An antibody approaching this site on an SRPBCC family protein from an unclassified Sagittula faced a mixed chemical problem. Acidic side chains and an arginine lay among proline, tryptophan, methionine and exposed backbone, so the binder had to cover nonpolar surface without leaving polar groups buried and unpaired.

The target sequence was: MTLTIRKSVMLSASKDTVWDHLTRAELLGKWFNPARADLSEGQPYELYNAANDNTLCWGTVEKLSPKDHMRWSFTVSPLNGTMTTVTWDLETVPGGTQLSLVHSGLPEGAEDFAVVLGFDKGWHEFMGRLHEIDKMGLPTPCHELT

The starting antibody Fv, with its heavy and light variable domains, was: VH: EVQLVESGGGLIQPGGSLRLSCAASGLTISNHMMSWVRQAPGKGLEWVSVIVNKDYTDYADSVKGRFTISRDNSKNTLYLQMNSLRAEDTAVYYCARGPLKLSSWGQGTLVTVSS VL: DIQMTQSPSSLSASVGDRVTITCQASQDINKYLNWYQQKPGKAPKLLIYDAKKLQTGVPSRFSGSGSGTDFTFTISSLQPEDIATYYCQQFKKFPITFGQGTRLEIK

Backbone model:
């Protein structure tokens, strides 16, 4: 048996803009952590701490359906090589975009419980940050990337 | 301090097999992408393979189907199984942390494929 | 595959000279390029990552610039210990590829 974390946030931005904040290396860094390169299907990825350049989480982009769905294999140092799954889904709703996260495959043993709680708290804080930045207007891809 | 120490190189005939090892200290290999990079004598660097996890490995086209990267997390050791060796596989083989940022390298082990 | 072309293939310069090496990618790699130094008989060493960021412990005379397809590596004042071969490496997309190398010698 494994544990699952589920989070959703409502954003005023379009799917296009939200998608760029999930896939472009520097835009991920505005709310979460920057990637070393833009995320692409079938490619390995690393997210890192910009202040000290240490790798924070890594895996492979297992599936990528542009502007709709992305699945990561995902791990961090405290998981000691155990891979988990992070799934992102975008849905157009009145007034913007619903962004949903499912983080599954989490270990349920007592020895890993602090790590699982850290993920739950971390996702809450990071997706809240994305929501706060969205209130100020998320940058569009054309203006940010030129 | 991160140390990566390669071993298992040597002289082998074409068509033969070798397994290279890379023992790590100061670094837990299961927490990083790990790569093999090779350098033919007098030539440049060529990326050979990466392991991200047990379910994702990748290879340069020149070695696909012949080489297999793996690791034993309990021994903190990276491996490269090289089968069907050819003269053009002659090189110093380095293990490294990466490849998105190849920040730590071993000293290399020489593989010579010659009759 | 993304091809990386370095220029020049070799050069000689005097201590104190400004040295410039270029690297060109066959397609846009954004800033996803690293520079390595390899001294004779040694493993490569990372000097510059993400096109222009200096790796910890690397002297400030080393620098990098560029984005897209054209990148430059510079040694502002050449020192005797800088005798090495220098490589660029893209990490935008697998397979990972390196430039052919630039061998730097002291006159």
């Amino acid at each position: 048996m494994t544990l699952t974390i589920r989070k959703s946030v409502m954003l005023s931005a379009s799917k296009d803009t939200v998608w760029d904040h999930l896939t472009r290396a520097e835009l991920l860094g505005k709310w979460f952590n920057p990637a070393r390169a833009d995320l692409s299907e079938g490619q390995p990825y690393e997210l890192y701490n910009a202040a000290n350049d240490n790798t924070l989480c890594w895996g492979t982009v297992e599936k990528l359906s542009p502007k709709d769905h992305m699945r990561w294999s995902f791990t961090v140092s405290p998981l000691n090589g155990t891979m988990t799954t992070v799934t992102w889904d975008l849905e157009t709703v009145p007034g913007g975009t619903q962004l949903s996260l499912v983080h599954s495959g989490l270990p349920e043993g007592a020895e890993d419980f602090a790590v699982v709680l850290g993920f739950d708290k971390g996702w809450h804080e990071f997706m809240g940050r994305l929501h706060e930045i969205d209130k100020m207007g998320l940058p569009t891809p054309c203006h940010e990337l030129t | 301090e991160v140390q990566l120490v390669e071993s298992g190189g040597g002289l082998i005939q074409p068509g033969g097999s070798l397994r290279l090892s890379c023992a790590a200290s100061g670094l837990t290999i299961s927490n990083h992408m790990m790569s093999w990079v090779r350098q033919a004598p007098g030539k440049g660097l060529e990326w050979v393979s990466v392991i991200v996890n047990k379910d994702y490995t990748d290879y340069a086209d020149s070695v696909k189907g012949r080489f297999t990267i793996s690791r034993d997390n309990s021994k903190n050791t990276l491996y490269l199984q090289m089968n069907s060796l050819r003269a053009e596989d002659t090189a110093v083989y380095y293990c490294a942390r990466g490849p998105l940022k190849l920040s730590s390298w071993g000293q290399g082990t020489l593989v010579t494929v010659s009759s | 595959d993304i091809q990386m072309t370095q220029s020049p293939s070799s050069l000689s310069a005097s201590v104190g000279d400004r040295v410039t090496i270029t690297c060109q990618a066959s397609q846009d790699i954004n800033k996803y390029l690293n520079w390595y130094q390899q001294k004779p008989g040694k493993a490569p060493k990372l000097l510059i990552y993400d096109a222009k960021k200096l790796q910890t412990g690397v002297p400030s005379r080393f620098s990098g610039s560029g984005s897209g397809t054209d990148f430059t590596f510079t040694i502002s004042s050449l020192q005797p210990e800088d005798i090495a071969t220098y490589y660029c490496q893209q990490f935008k997309k697998f397979p990972i590829t390196f430039g052919q190398g630039t061998r730097l010698e002291i006159k």

Every complex described here was modelled, and every binding outcome was predicted from those models rather than measured. Residues are numbered sequentially along each chain, not by an antibody convention.

The first design, light Tyr32Leu, was predicted to bind far less tightly than the starting antibody. The tyrosine, in CDR-L1, had rested against target Ala37 and hydrogen-bonded to target Asp38. The variant could not be placed reliably, so its contacts were unknown. Leucine's shorter, branched side chain may have been a poor substitute for a flat ring.

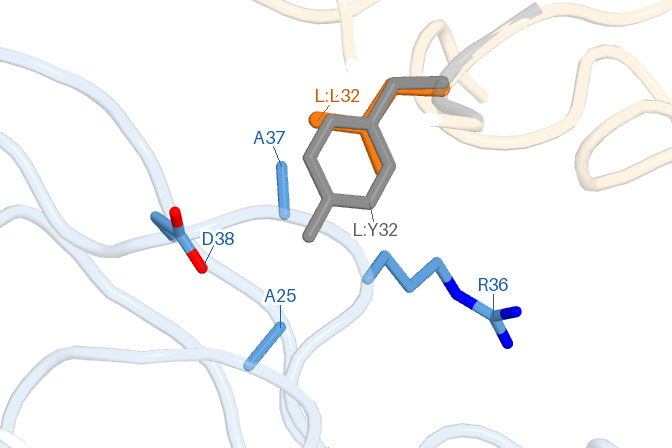
Light Tyr32Leu is laid onto the earlier pose, with the old side chain gray, the new one orange, and target Ala25, Arg36, Ala37 and Asp38 blue. These views use one predicted model apiece and draw its polar contacts as dashes; the text counts only contacts that most of the models share.

The binder bearing light Tyr32Phe far outperformed the start in predicted binding and became the best design so far. Removing the hydroxyl cost the hydrogen bond, but the pose shifted and the ring lay against target Ala25, Arg36, Ala37 and Asp38. Together with the leucine result, this suggested that the ring was the useful part, and that it settled better without a polar tip.

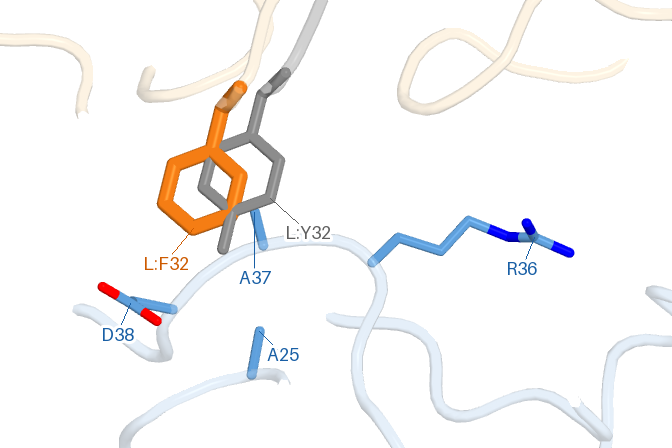
Light Tyr32Phe is shown with target Ala25, Arg36, Ala37 and Asp38.

With heavy Lys101Trp, predicted binding ended up far worse, and the change was dropped. This CDR-H3 lysine had formed a salt bridge with target Asp53 while lying near the like charge of target Arg36. No dependable model emerged for the variant, but a bulky indole may have fitted poorly between those charged residues.

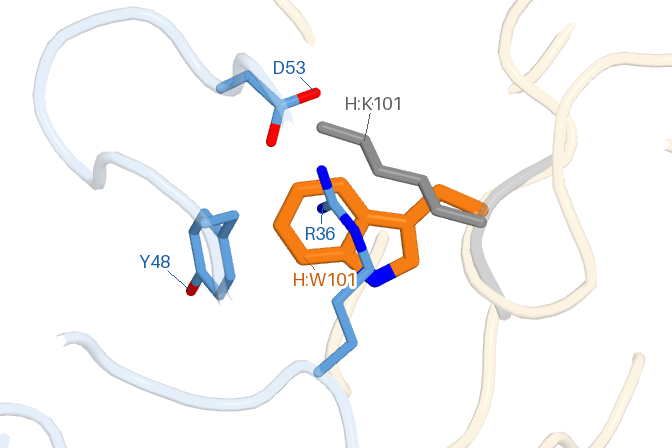
Heavy Lys101Trp is laid onto the earlier pose beside target Arg36, Tyr48 and Asp53.

Combining heavy Met33Ile, Val52Asn and Lys101Leu with light Phe91Asp was predicted to make the binder far less potent, and none was kept. Heavy Met33 had touched target Pro44, Tyr45 and Glu46, heavy Val52 had met target Pro44 and Gly59, and light Phe91 had covered target Ala37. The set made two nonpolar contact residues polar and removed the lysine's salt bridge. Either could have hurt, but the new pose was uncertain and no single change could be blamed.

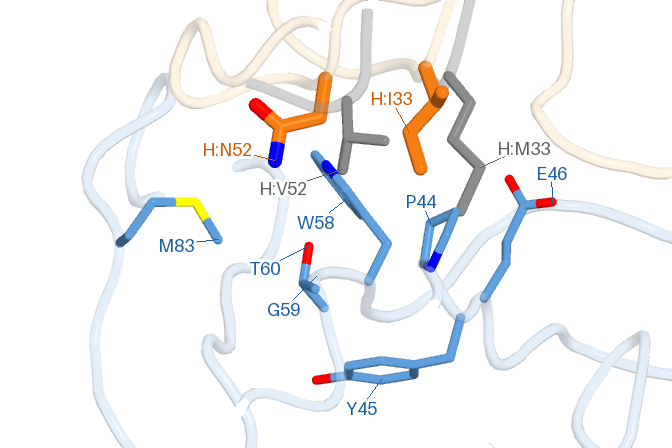
Heavy Met33Ile and Val52Asn are laid onto the earlier pose near target Pro44, Tyr45, Glu46, Trp58 and Gly59.

Against the target, the light Phe91Arg variant was computed to perform far worse than the best design so far. The CDR-L3 phenylalanine had leaned on target Ala37, and arginine's large, charged tip may have been hard to accommodate there. There was no trustworthy pose to confirm this, and phenylalanine stayed.

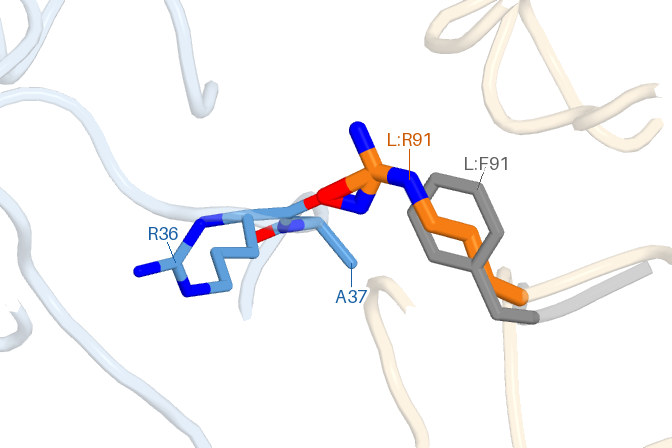
Light Phe91Arg is shown with target Arg36 and Ala37.

Predicted binding after heavy Pro99Ala was better than that of the best design so far, and the change was carried forward. Neither residue at this CDR-H3 position held a steady contact with the target. Elsewhere, heavy Met33 traded target Pro44 and Tyr45 for Trp58, heavy Asn31 lost that tryptophan, and light Tyr49 reached target Asp53. Proline restricts the backbone, so its removal may have let the loop and its neighbours resettle.

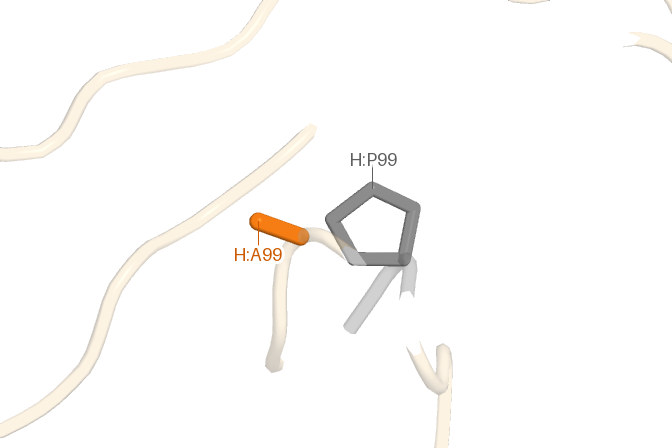
Heavy Pro99Ala is shown with no target residue close enough to draw.

The variant with heavy Ser30Gly, Asn31Gln, Leu100Arg and Lys101Glu was expected to bind far less tightly and was discarded. Heavy Gln31 gained hydrogen bonds to target Asn80 and the Ser77 backbone, and heavy Arg100 gained one to the target Pro44 backbone, while heavy position 30 remained peripheral. Heavy Glu101 paired with target Arg36 but now faced the like charge of target Asp53, exchanging one repulsion for another. Light Lys31 also lost its packing against target Glu26. The new polar contacts perhaps failed to repay the cost of shedding water.

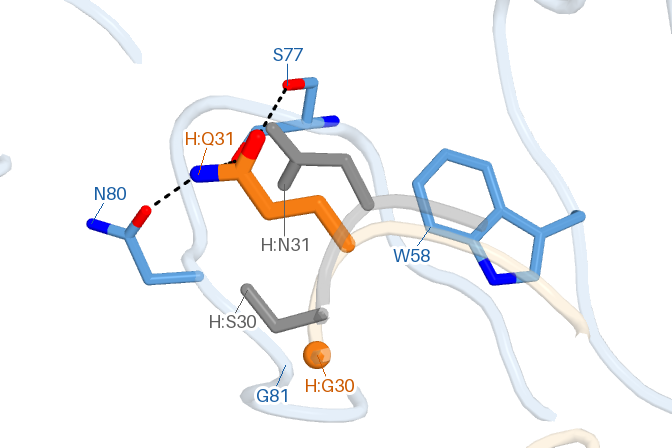
Heavy Asn31Gln and Ser30Gly are shown with target Trp58, Ser77, Asn80 and Gly81.

The binder bearing heavy Asn31Lys fell far short of the best design so far in the prediction, so asparagine stayed. In CDR-H1, the lysine kept the contact with target Ser77 and added target Asn80, while light Asp50 gained a hydrogen bond to target Tyr48. These contacts did not explain the loss, although both designs that lengthened this side chain fared badly.

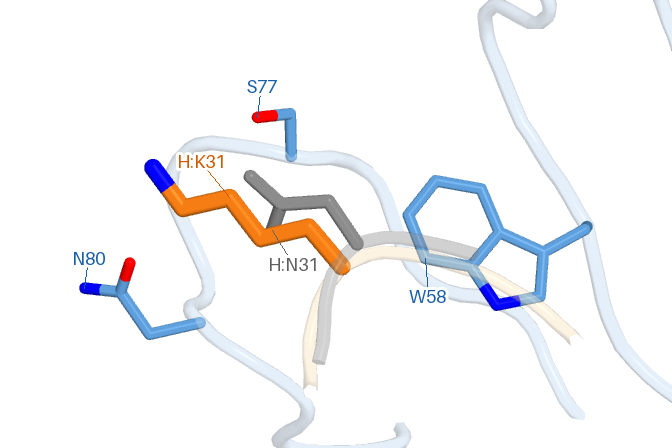
Heavy Asn31Lys is shown with target Trp58, Ser77 and Asn80.

With heavy Ser30Ile, Tyr56Phe, Lys101Val and Ser103Arg, the binder ended up with better predicted binding, and all four were kept. Heavy Ile30 lay against target Asn80 and Gly81, which serine had only grazed. Heavy Phe56, in CDR-H2, gave up a hydrogen bond to the target Gly42 backbone but covered target Gly42, Pro44 and Thr60.

Heavy Val101 merely brushed target Arg36. The salt bridge to target Asp53 passed to heavy Arg103, where serine had made no steady contact, although this charge also lay near target Arg36. Light Tyr49 added a hydrogen bond to the same aspartate. Added packing and the relocated charge may both have helped, but their effects could not be separated.

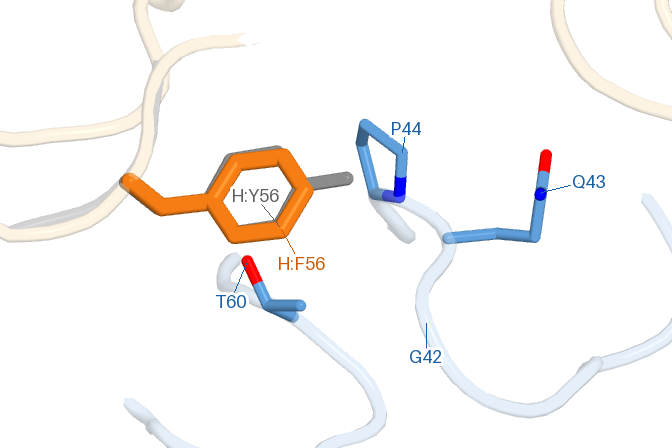
Heavy Tyr56Phe is shown with target Gly42, Gln43, Pro44 and Thr60.

Heavy His32Tyr was predicted to leave the binder far less potent and was not adopted. Both rings only skimmed target Trp58, so the contacts offered no explanation. The larger ring may have disturbed the shape of CDR-H1.

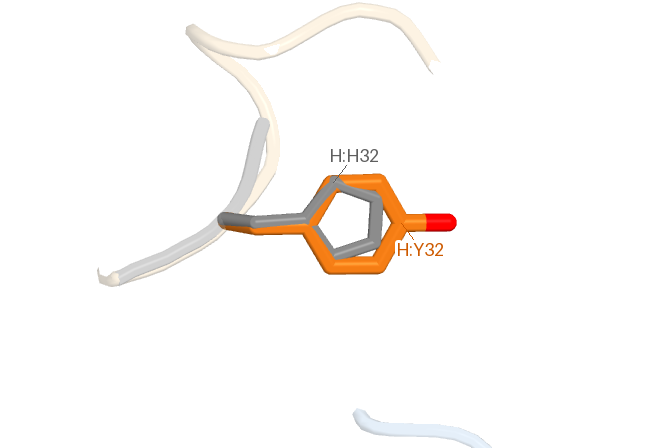
Heavy His32Tyr is shown with no target residue near enough to draw.

The light Lys93Pro variant was computed to perform far worse against the target, and lysine was retained. Either residue made only glancing contact with target Gln43. Proline may instead have distorted CDR-L3, where the backbone of neighbouring light Phe94 had hydrogen-bonded to that glutamine.

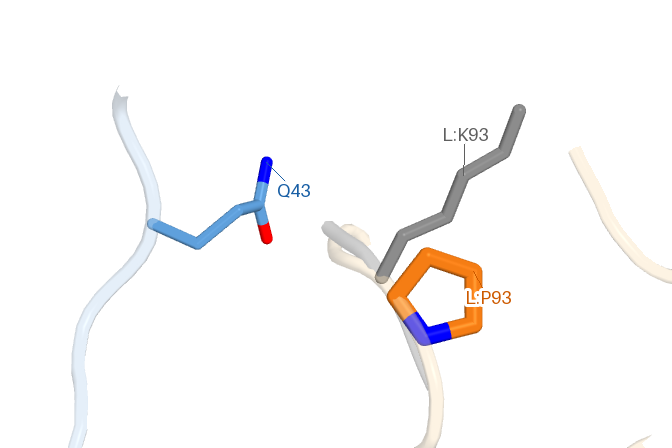
Light Lys93Pro is shown with target Gln43.

Predicted binding after heavy Met33Pro and Asn53Ser with light Phe91Lys and Phe94Leu was better, making this the best design so far. Heavy Pro33 preserved contacts with target Glu46 and Trp58, as heavy Ser53 did with target Met83. Light Lys91 left target Ala37 but stayed against target Arg36 and hydrogen-bonded to its backbone. Light Leu94 stopped packing against target Gln43 while keeping its backbone hydrogen bond to that residue and its contact with target Pro44.

Around them, heavy Asn31 regained target Trp58, heavy Val52 moved from target Pro44 to Thr60, and heavy Ala99 reached target Pro44. Light Phe32 lost target Arg36, and light Tyr49 lost its hydrogen bond. No change could be credited alone, but the earlier arginine result evidently had not ruled out positive charge at light position 91.

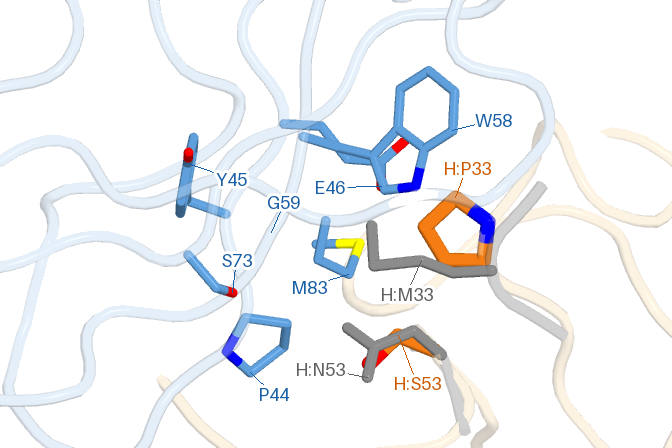
Heavy Met33Pro and Asn53Ser are shown with target residues including Pro44, Glu46, Trp58 and Met83.

The heavy Phe56Leu variant was expected to bind far less tightly and was set aside. Phenylalanine had spanned target Gly42, Pro44 and Thr60, whereas leucine only grazed target Thr60, Ser73 and Met83. Heavy Val52 also lost target Thr60. A broad aromatic face probably suited this glycine and proline surface better than a branched chain did.

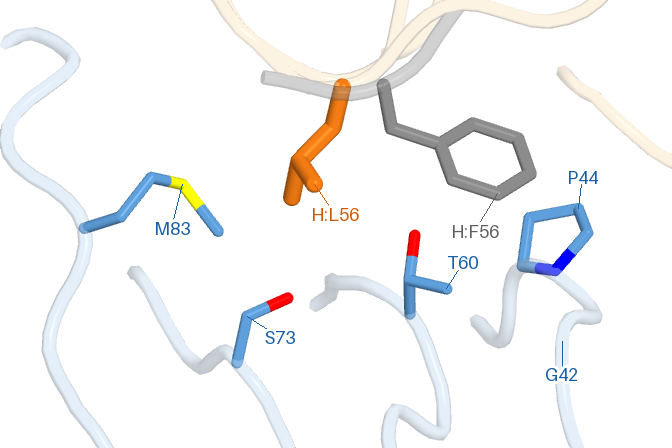
Heavy Phe56Leu is shown with target Gly42, Pro44, Thr60, Ser73 and Met83.

The binder bearing heavy Pro33Leu, Ser53Asn and Phe56Trp with light Tyr49Phe was predicted to perform about like the best design so far and did not replace it. Heavy positions 33 and 53 kept their partners, and heavy Trp56 held target Pro44 and Thr60, though not Gly42. Light position 49, in the framework, still just brushed target Tyr48, while heavy Leu100 lost target Pro44. Largely preserved packing fitted the even outcome, although opposing effects could have cancelled.

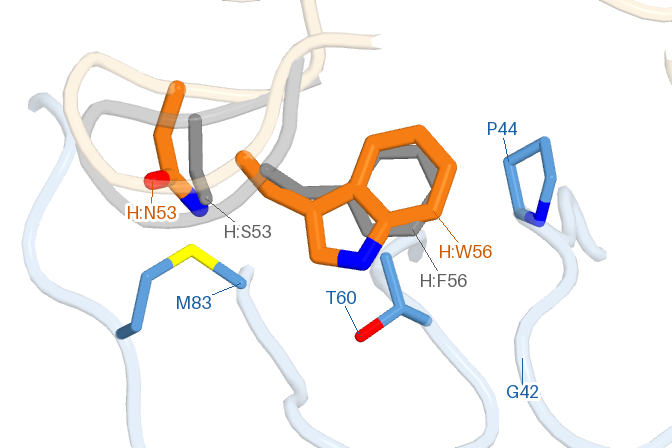
Heavy Phe56Trp and Ser53Asn are shown with target Gly42, Pro44, Thr60 and Met83.

The best design overall therefore carried heavy Ser30Ile, Met33Pro, Asn53Ser, Tyr56Phe, Pro99Ala, Lys101Val and Ser103Arg, with light Tyr32Phe, Phe91Lys and Phe94Leu. It was predicted to bind far better than the start, through a confidently modelled interface.

Its sequence was: VH: EVQLVESGGGLIQPGGSLRLSCAASGLTIINHPMSWVRQAPGKGLEWVSVIVSKDFTDYADSVKGRFTISRDNSKNTLYLQMNSLRAEDTAVYYCARGALVLRSWGQGTLVTVSS VL: DIQMTQSPSSLSASVGDRVTITCQASQDINKFLNWYQQKPGKAPKLLIYDAKKLQTGVPSRFSGSGSGTDFTFTISSLQPEDIATYYCQQKKKLPITFGQGTRLEIK

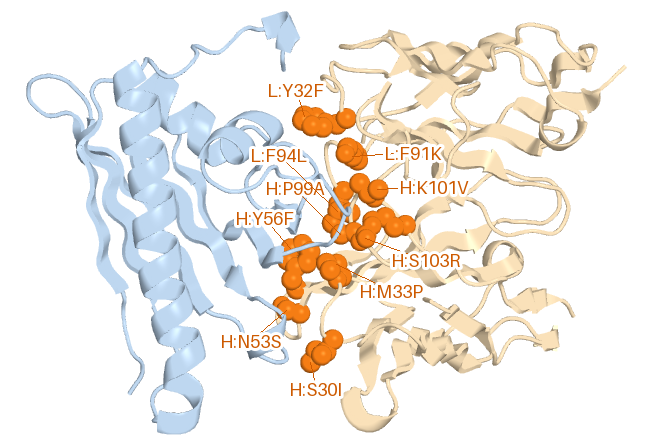
The whole final complex is shown with the target pale blue, the binder pale orange and the side chains that differ from the start as orange spheres.

For this target, the predictions favored two aromatic contacts: phenylalanine at light 32, against target Ala25, Ala37 and Asp38, and a ring at heavy 56, over target Pro44 and Thr60. Heavy Ala99, heavy Leu100 and light Leu94 supplied further nonpolar cover for that proline, while heavy Asn31 and Pro33 met target Trp58. Near target Arg36 and Asp53, the favored arrangement was a small nonpolar residue at heavy 101, a salt-bridging arginine at heavy 103 and a lysine at light 91 reaching the target backbone, though each was tested only in combination. The predictions argued against replacing either aromatic contact with leucine, enlarging heavy 31 or 32, and placing tryptophan at heavy 101, arginine at light 91 or proline at light 93.